The target is 3-deoxy-D-manno-octulosonate 8-phosphate phosphatase KdsC.

Target sequence: MTTELQEKLKQVKFVITDVDGVLTDGLLHYDANGEALKSFHVRDGLGIRMLMEAGIQVAVLSGRDSAILRKRIADLGIKLAFLGKLEKESACFELCRQAGVELEQTAYIGDDSVDLPAFAVCGLSFAVADAPEYVKNCADYTLGLGGGKGAFREMSDMILNAQGKAEIYNSAQGFLKTAKKMAQ

Starting minibinder: MREFLTFTFPEAEFSPELADAGLAEANRQFAARPELEAIGDPNIFYDGENGKVDFSFEYRPRQ

Computed backbone of the complex, before any changes:
């Protein structure tokens, strides 16, 4: 890990995440009535919760809106989302304004061409391992795990480790303390 | 079961003034339900396609 990447990780106060192809594997599960379910990785869910417990805000930015997605967002305790928007540059600006943070303090994780405008404006950008090569080439860092396979968790661990905050989950005692706070 | 009360307002794209006014009005409308207690801050869902914003309050009965 480079010194420049380490310094950017230390500055992160806000994470904006795409959903399809990042928190999911990119498959859309349809029946005759439309999208019927989404599959989310449990390790990503804990990664999201640990970021928020460490004082790092998380928002969802998706070109899709669905009851499925809104239910998952609410279950994770995520308070801020921008849904049904393909133009992601201005959405990142508004999300940062609502969160009270700067774009330089914001990490973005994406998987496809629609995410490139967000990569361009956020201080730190991540592509999942199974993103197209031209997307990876635009990101600051390419993750080793694919969408829906723990990529978000890989990123969240990198952020928390760089900030010296991994103790909230990397030992039994640390996790029990964190779990007690989350239940309050 | 988690209970949510949602207020929807027009959002003229990403106008900060309209977003702030919408949040203030959503808080006022939720406060008009004194039998309910909000659990934390409202969720903010920007609907970029339709130019609307939803403010969704998780709540419980006030003790």
């Amino acid at each position: 890990m480079t010194t420049e990447l380490q310094e950017k990780l230390k500055q992160v106060k806000f994470v904006i995440t795409d959903v399809d192809g990042v928190l999911t594997d990119g498959l859309l599960h349809y029946d005759a009535n439309g999208e019927a379910l989404k599959s989310f990785h449990v390790r990503d869910g804990l990664g999201i919760r640990m970021l928020m417990e460490a004082g790092i805000q998380v928002a969802v930015l998706s070109g899709r809106d669905s009851a499925i997605l809104r239910k998952r967002i609410a279950d994770l305790g995520i308070k801020l989302a921008f849904l049904g928007k393909l133009e992601k540059e201005s959405a990142c600006f508004e999300l940062c304004r609502q969160a009270g943070v700067e774009l330089e303090q914001t990490a973005y994780i994406g998987d496809d061409s629609v995410d490139l405008p967000a990569f361009a404006v956020c201080g730190l950008s991540f592509a999942v391992a199974d993103a197209p090569e031209y997307v990876k080439n635009c990101a600051d860092y390419t993750l080793g795990l694919g969408g829906g396979k723990g990529a978000f968790r890989e990123m969240s661990d990198m952020i928390l480790n760089a900030q010296g905050k991994a103790e909230i989950y990397n030992s039994a005692q640390g996790f029990l303390k964190t779990a007690k706070k989350m239940a309050q | 079961m988690r209970e949510f009360l949602t207020f929807t307002f027009p959002e003229a794209e990403f106008s900060p003034e309209l977003a702030d006014a919408g949040l203030a009005e959503a808080n006022r409308q939720f406060a008009a339900r004194p039998e309910l207690e909000a659990i934390g801050d409202p969720n903010i869902f920007y609907d970029g396609e339709n130019g609307k914003v939803d403010f969704s309050f998780e709540y419980r009965p006030r003790q």

All structures and outcomes here are computed predictions about the interface, not measurements.

## Mutant 1

The starting binder has no reliable placement on the target. With valine in place of its Arg2 and serine in place of its Phe45, does it become less sticky?

Result: Yes, it is predicted to be less sticky. No trustworthy contacts explain why, and the start remains the running best.

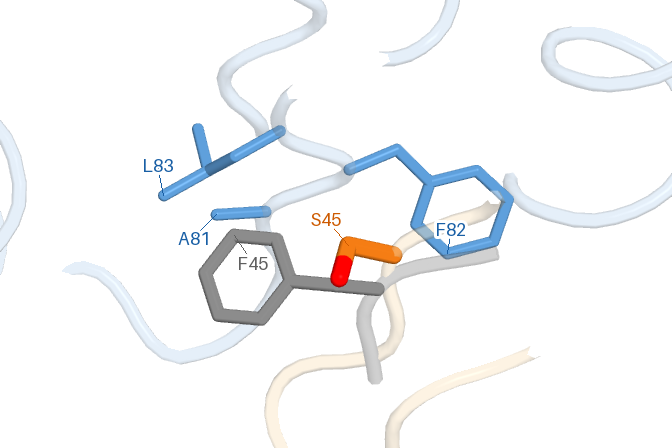
Serine in place of Phe45 near target Ala81, Phe82 and Leu83, with the old side chain gray, the new orange and target residues blue. The close-ups each come from a single predicted structure, whose polar contacts are dashed; the discussion ignores those that don't recur across predictions.

## Mutant 2

Does glutamine in place of Asp20, in the binder's helix, affect binding?

Result: It seems to: predicted binding weakens. The binder's position stays uncertain, as does the cause.

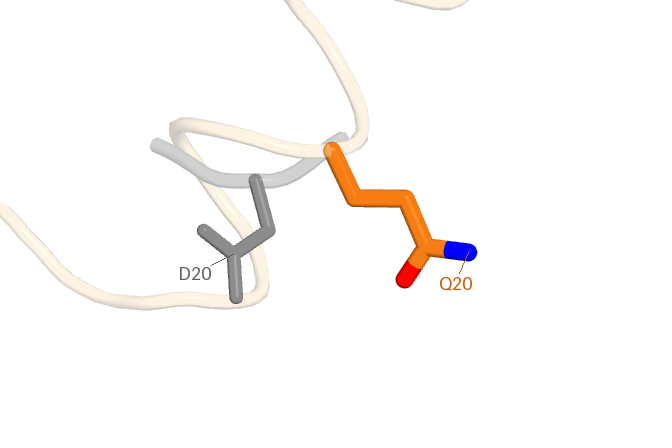
Glutamine in place of Asp20.

## Mutant 3

Would the binder improve with asparagine in place of Phe4, aspartate in place of Ile39 and phenylalanine in place of Asp47?

Result: No, the prediction is a setback, with no dependable interface to interpret.

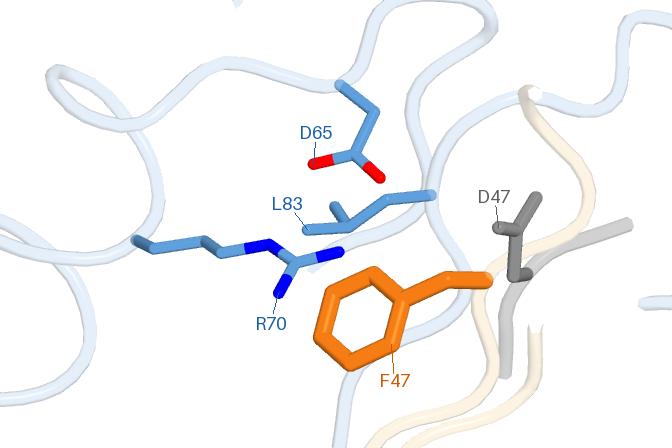
Phenylalanine in place of Asp47, near target Asp65, Arg70 and Leu83.

## Mutant 4

Would leucine in place of Glu13, in a binder loop, make a stronger or weaker candidate?

Result: Neither; it is modelled as roughly equivalent. Leu13 finds no lasting target contact and is not kept.

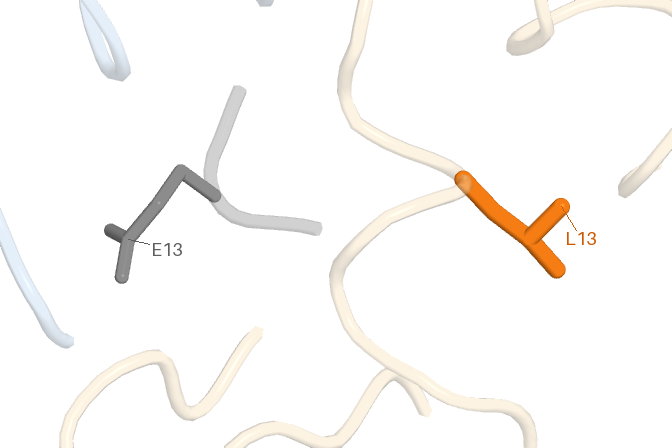
Leucine in place of Glu13.

## Mutant 5

Would the binder bind better or worse with aspartate in place of Phe14, tyrosine in place of Asn43 and alanine in place of Gly48?

Result: Worse, by prediction. Its placement is too doubtful to suggest why.

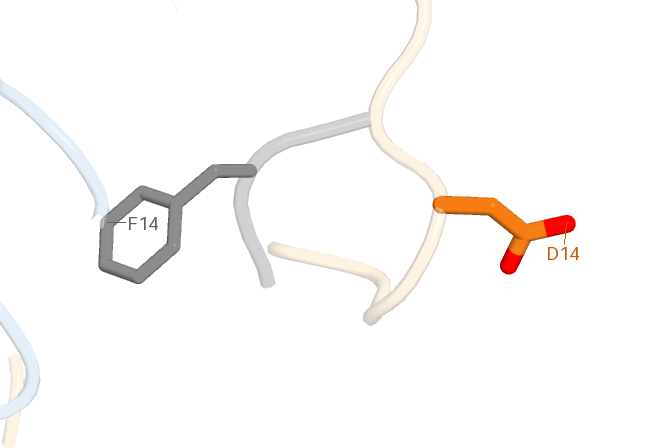
Aspartate in place of Phe14.

## Mutant 6

What happens when the binder carries valine in place of Pro42 and glutamate in place of Ile44, where its third strand begins?

Result: Modelled binding probably deteriorates, again without a settled position on the target.

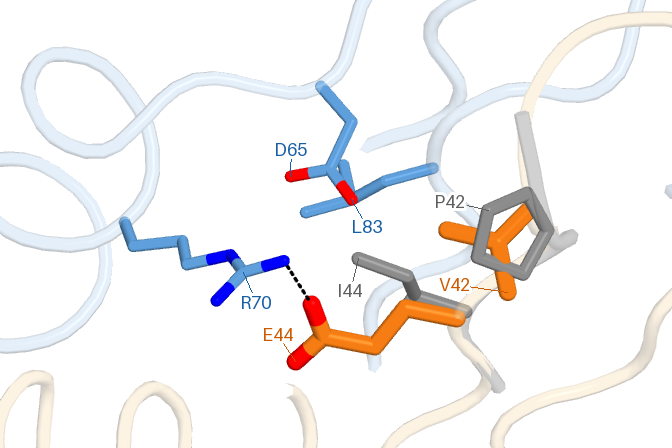
Valine in place of Pro42 and glutamate in place of Ile44, with target Asp65, Arg70 and Leu83.

## Mutant 7

With methionine in place of both Phe14 and Gly48, and tryptophan in place of Phe45, does the binder become less sticky?

Result: Yes, it is expected to, though no reliable contacts show why. The start is still the running best.

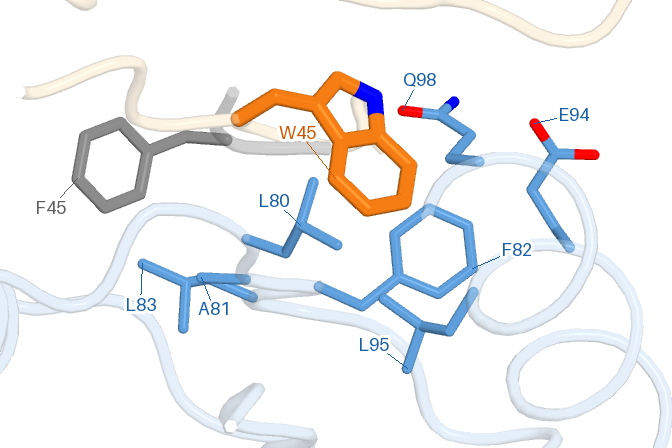
Tryptophan in place of Phe45, near target Leu80 to Leu83.

## Mutant 8

Is binding affected when the binder has proline in place of Glu13, valine in place of Ala19 and tyrosine in place of Phe45?

Result: It seems so: predicted binding improves greatly, and this becomes the running best. The binder now docks convincingly, with Tyr45 on its third strand lying against target Arg70, Ile73 and Ala81. Val19 only grazes target Glu94, Arg97 and Gln98, and Pro13 makes no stable contact. Tyrosine's ring and hydroxyl plausibly suit a partly greasy, partly polar patch, but no mutation can take sole credit.

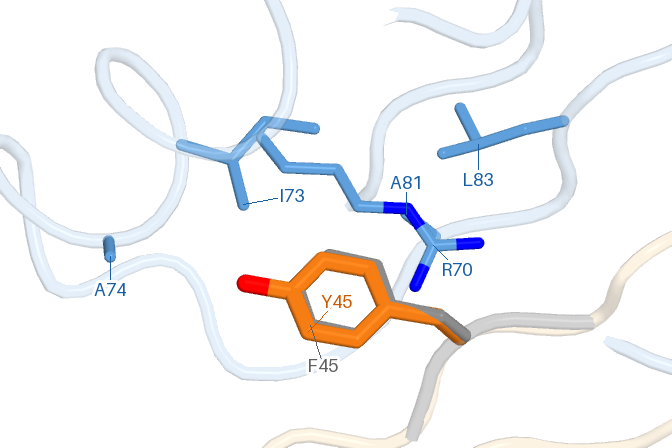
Tyrosine in place of Phe45, near target Arg70, Ile73 and Ala81.

## Mutant 9

Binder Asp47 sits near target Asp65, another negative charge. Would glutamate in place of Asp47 improve on the running best?

Result: No, it is a predicted setback. Glu47 gains a salt bridge to target Arg70 but stays near Asp65, so the bridge may not repay the cost of a longer acid there.

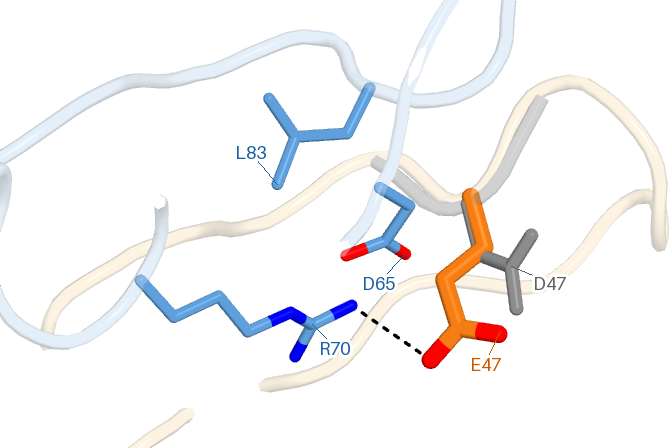
Glutamate in place of Asp47, near target Asp65 and Arg70.

## Mutant 10

Binder Arg2 forms a salt bridge with target Asp75 and hydrogen-bonds to the backbone of target Ala74, while binder Asp20 pairs with target Arg97. Would proline in place of Arg2 and isoleucine in place of Asp20 make a stronger or weaker candidate?

Result: Far weaker, the prediction suggests, and the binder no longer docks reliably. One or both charge pairs probably help hold it in position.

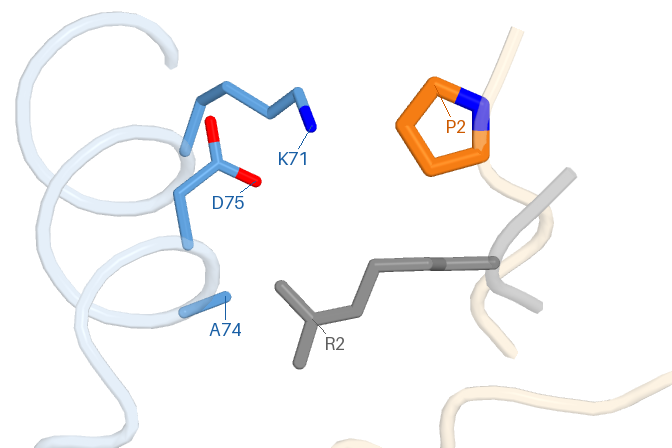
Proline in place of Arg2, near target Lys71, Ala74 and Asp75.

## Mutant 11

Binder Tyr45 rests on target Arg70, Ile73 and Ala81. Its neighbor Tyr46 lies against target Leu80, Phe82 and Glu94, hydrogen-bonding to the last. Would binding be better or worse with phenylalanine in place of Tyr45 and leucine in place of Tyr46?

Result: Worse, as computed. Phe45 keeps its packing, and Leu46 retains backbone bonds to target Ala81 and Leu83 but packs only against Phe82. Losing the Glu94 bond may matter, though binder Asp20's salt bridge also disappears.

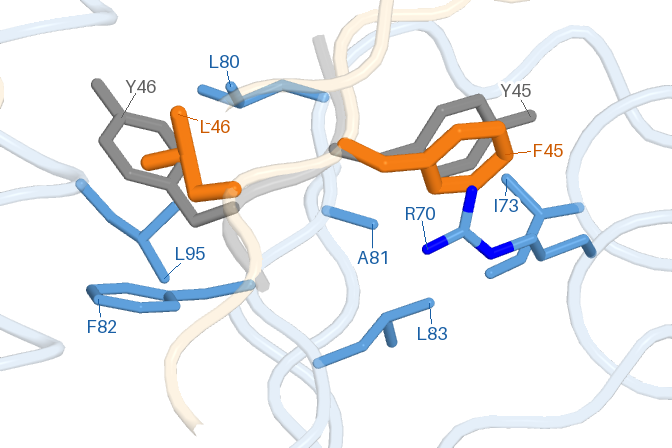
Phenylalanine in place of Tyr45 and leucine in place of Tyr46, near target Ile73 and Phe82.

## Mutant 12

Asp54, on the binder's fourth strand, forms a salt bridge with target Arg70. What happens with asparagine in place of Asp54?

Result: Predicted binding deteriorates sharply, and the binder's position becomes uncertain. Asparagine is similar in size but neutral, which points to the charge as what matters.

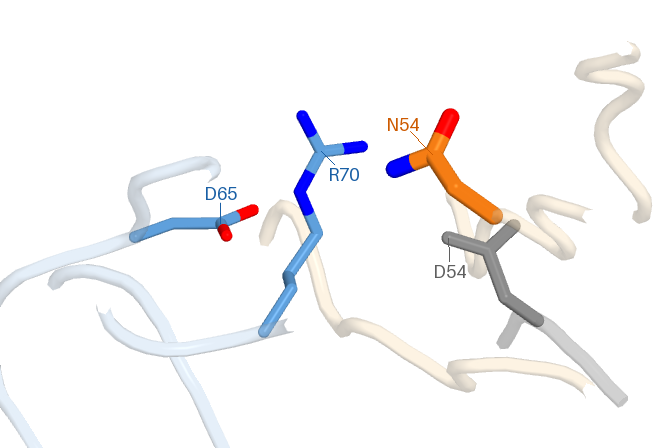
Asparagine in place of Asp54, near target Asp65 and Arg70.

## Mutant 13

Asp41, in a binder loop, hydrogen-bonds through its backbone to target Lys79. With alanine in place of Asp41, does the binder become less sticky?

Result: Yes, by prediction. The backbone bond survives, so the contacts leave the decline unexplained.

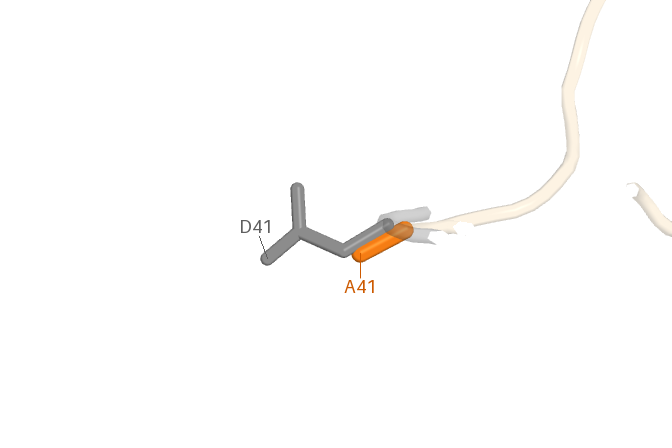
Alanine in place of Asp41.

## Mutant 14

The binder's loop residue Phe14 leans on target Phe82, while its helical Asn27 has no regular target partner. Do tyrosine in place of Phe14 and arginine in place of Asn27 affect binding?

Result: They seem to: modelled binding improves, and both enter the running best. Tyr14 rests against target Glu94 and hydrogen-bonds to it, while Arg27 makes no lasting contact. The new hydroxyl is the likelier cause, though neither mutation is tested alone.

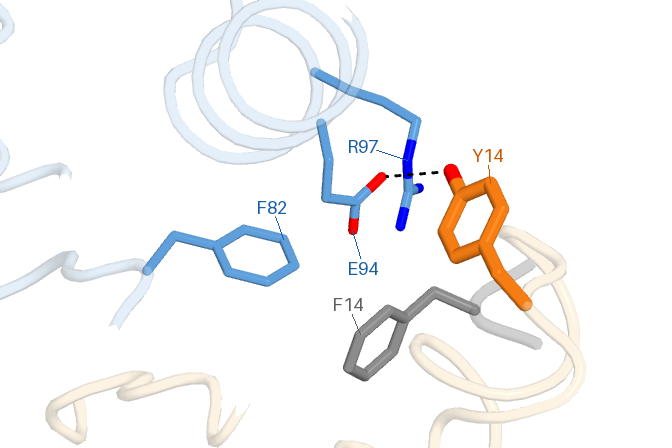
Tyrosine in place of Phe14, near target Phe82, Glu94 and Arg97.

## Mutant 15

Binder Tyr46 now hydrogen-bonds to target Glu94 and Gln98, binder Asp47 remains near target Asp65, and binder Thr8 has no consistent contact. Would serine in place of Thr8, leucine in place of Tyr46 and glutamate in place of Asp47 be an improvement?

Result: No, a large setback is predicted. Leu46 keeps the backbone bonds but loses both side-chain bonds, and Glu47 merely brushes target Phe82 and Leu83. The binder's links to target Arg97 through Asp20 and to target Gly84 through Glu49 also break. Leu46 and Glu47 each appear in earlier setbacks, so their costs may add up.

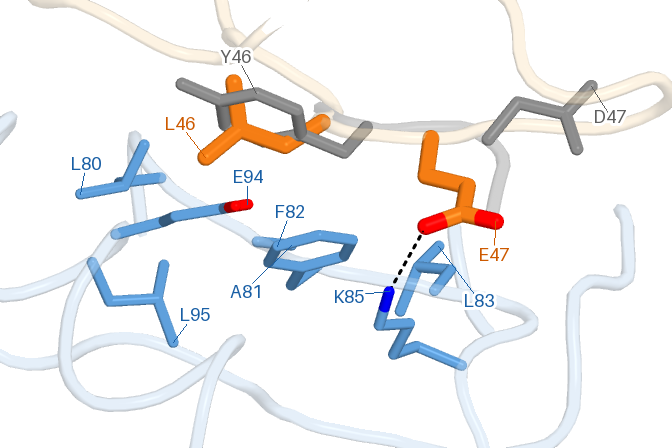
Leucine in place of Tyr46 and glutamate in place of Asp47, near target Phe82, Leu83 and Glu94.

## Mutant 16

Pro16, in the binder's helix, sits against target Arg97. Would isoleucine in place of Pro16 make a stronger or weaker candidate?

Result: Weaker, it seems from the prediction. Ile16 touches the same residue, so the contacts give no reason; perhaps proline's rigidity helps shape the start of the helix.

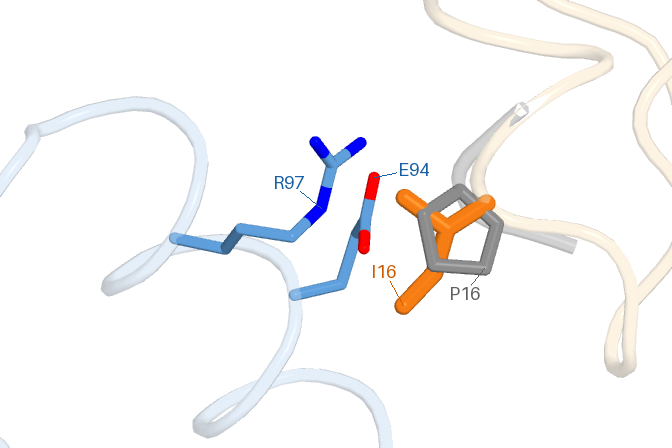
Isoleucine in place of Pro16, near target Glu94 and Arg97.

## Mutant 17

Binder Asp41 and Glu49 bond through their backbones to target Lys79 and Gly84 respectively, and binder Tyr46 reaches target Glu94 and Gln98. Would binding be better or worse with glutamate in place of Asp41, leucine in place of Tyr46 and arginine in place of Glu49?

Result: Apparently worse, as modelled. The backbone bonds persist, but Tyr46's side-chain bonds and binder Asp20's salt bridge vanish. That pattern recurs in every Leu46 mutant, making leucine the main suspect.

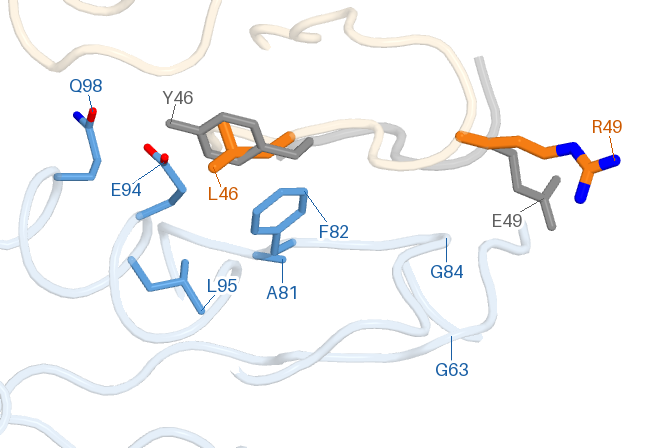
Leucine in place of Tyr46 and arginine in place of Glu49, near target Phe82, Gly84 and Glu94.

## Mutant 18

Binder Glu49 both rests on target Gly84 and shares a backbone bond with it. What happens with only arginine in place of Glu49?

Result: Computed binding probably improves, and the mutation is kept. Arg49 retains the backbone bond, and binder Tyr14 gains a hydrogen bond to target Glu89. A positive charge may suit the surroundings of target Asp65, although no salt bridge appears. The previous decline therefore likely involves the accompanying mutations.

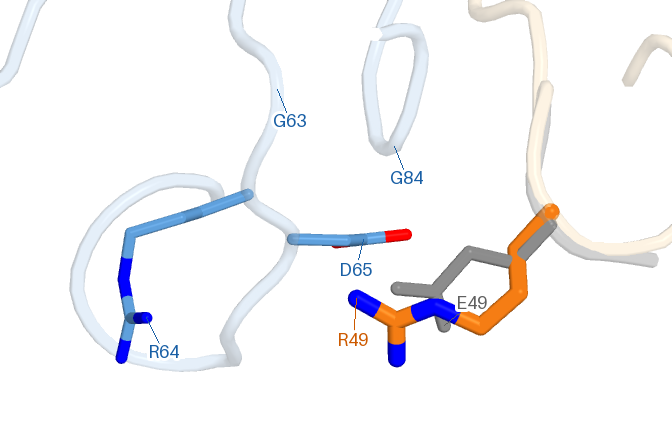
Arginine in place of Glu49, near target Arg64, Asp65 and Gly84.

## What the predictions favor

Mutant 18 is the overall best and is predicted to bind far better than the start. It carries Pro13, Tyr14, Val19, Arg27, Tyr45 and Arg49.

Final sequence: MREFLTFTFPEAPYSPELVDAGLAEARRQFAARPELEAIGDPNIYYDGRNGKVDFSFEYRPRQ

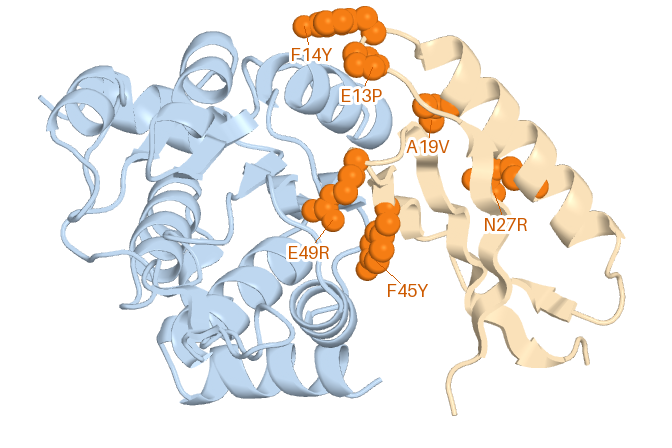
The final complex, with the target pale blue, the binder pale orange and side chains that differ from the start as orange spheres.

The predictions favor a binder strand and adjoining loop that pair with the target's stretch from Lys79 to Gly84, through the backbones of binder Ile44, Tyr46, Gly48 and Arg49. They also favor tyrosines that both pack and hydrogen-bond. Binder Tyr45 covers target Ile73, Lys79 and Ala81 and bonds to the backbone of target Ile78. Binder Tyr46 lies on target Phe82 and bonds to target Glu94 and Gln98, while binder Tyr14 meets target Glu89 and Ser90.

Around this core, the preferred binder keeps Pro16, Asp41 and Arg49, along with the charges seen pairing with the target: Asp20 with target Arg97 and, in an earlier running best, Asp54 with target Arg70 and Arg2 with target Asp75. The predictions argue against neutralizing those charges, lengthening the acid at binder position 47 and, although it is never tested alone, putting leucine in place of Tyr46.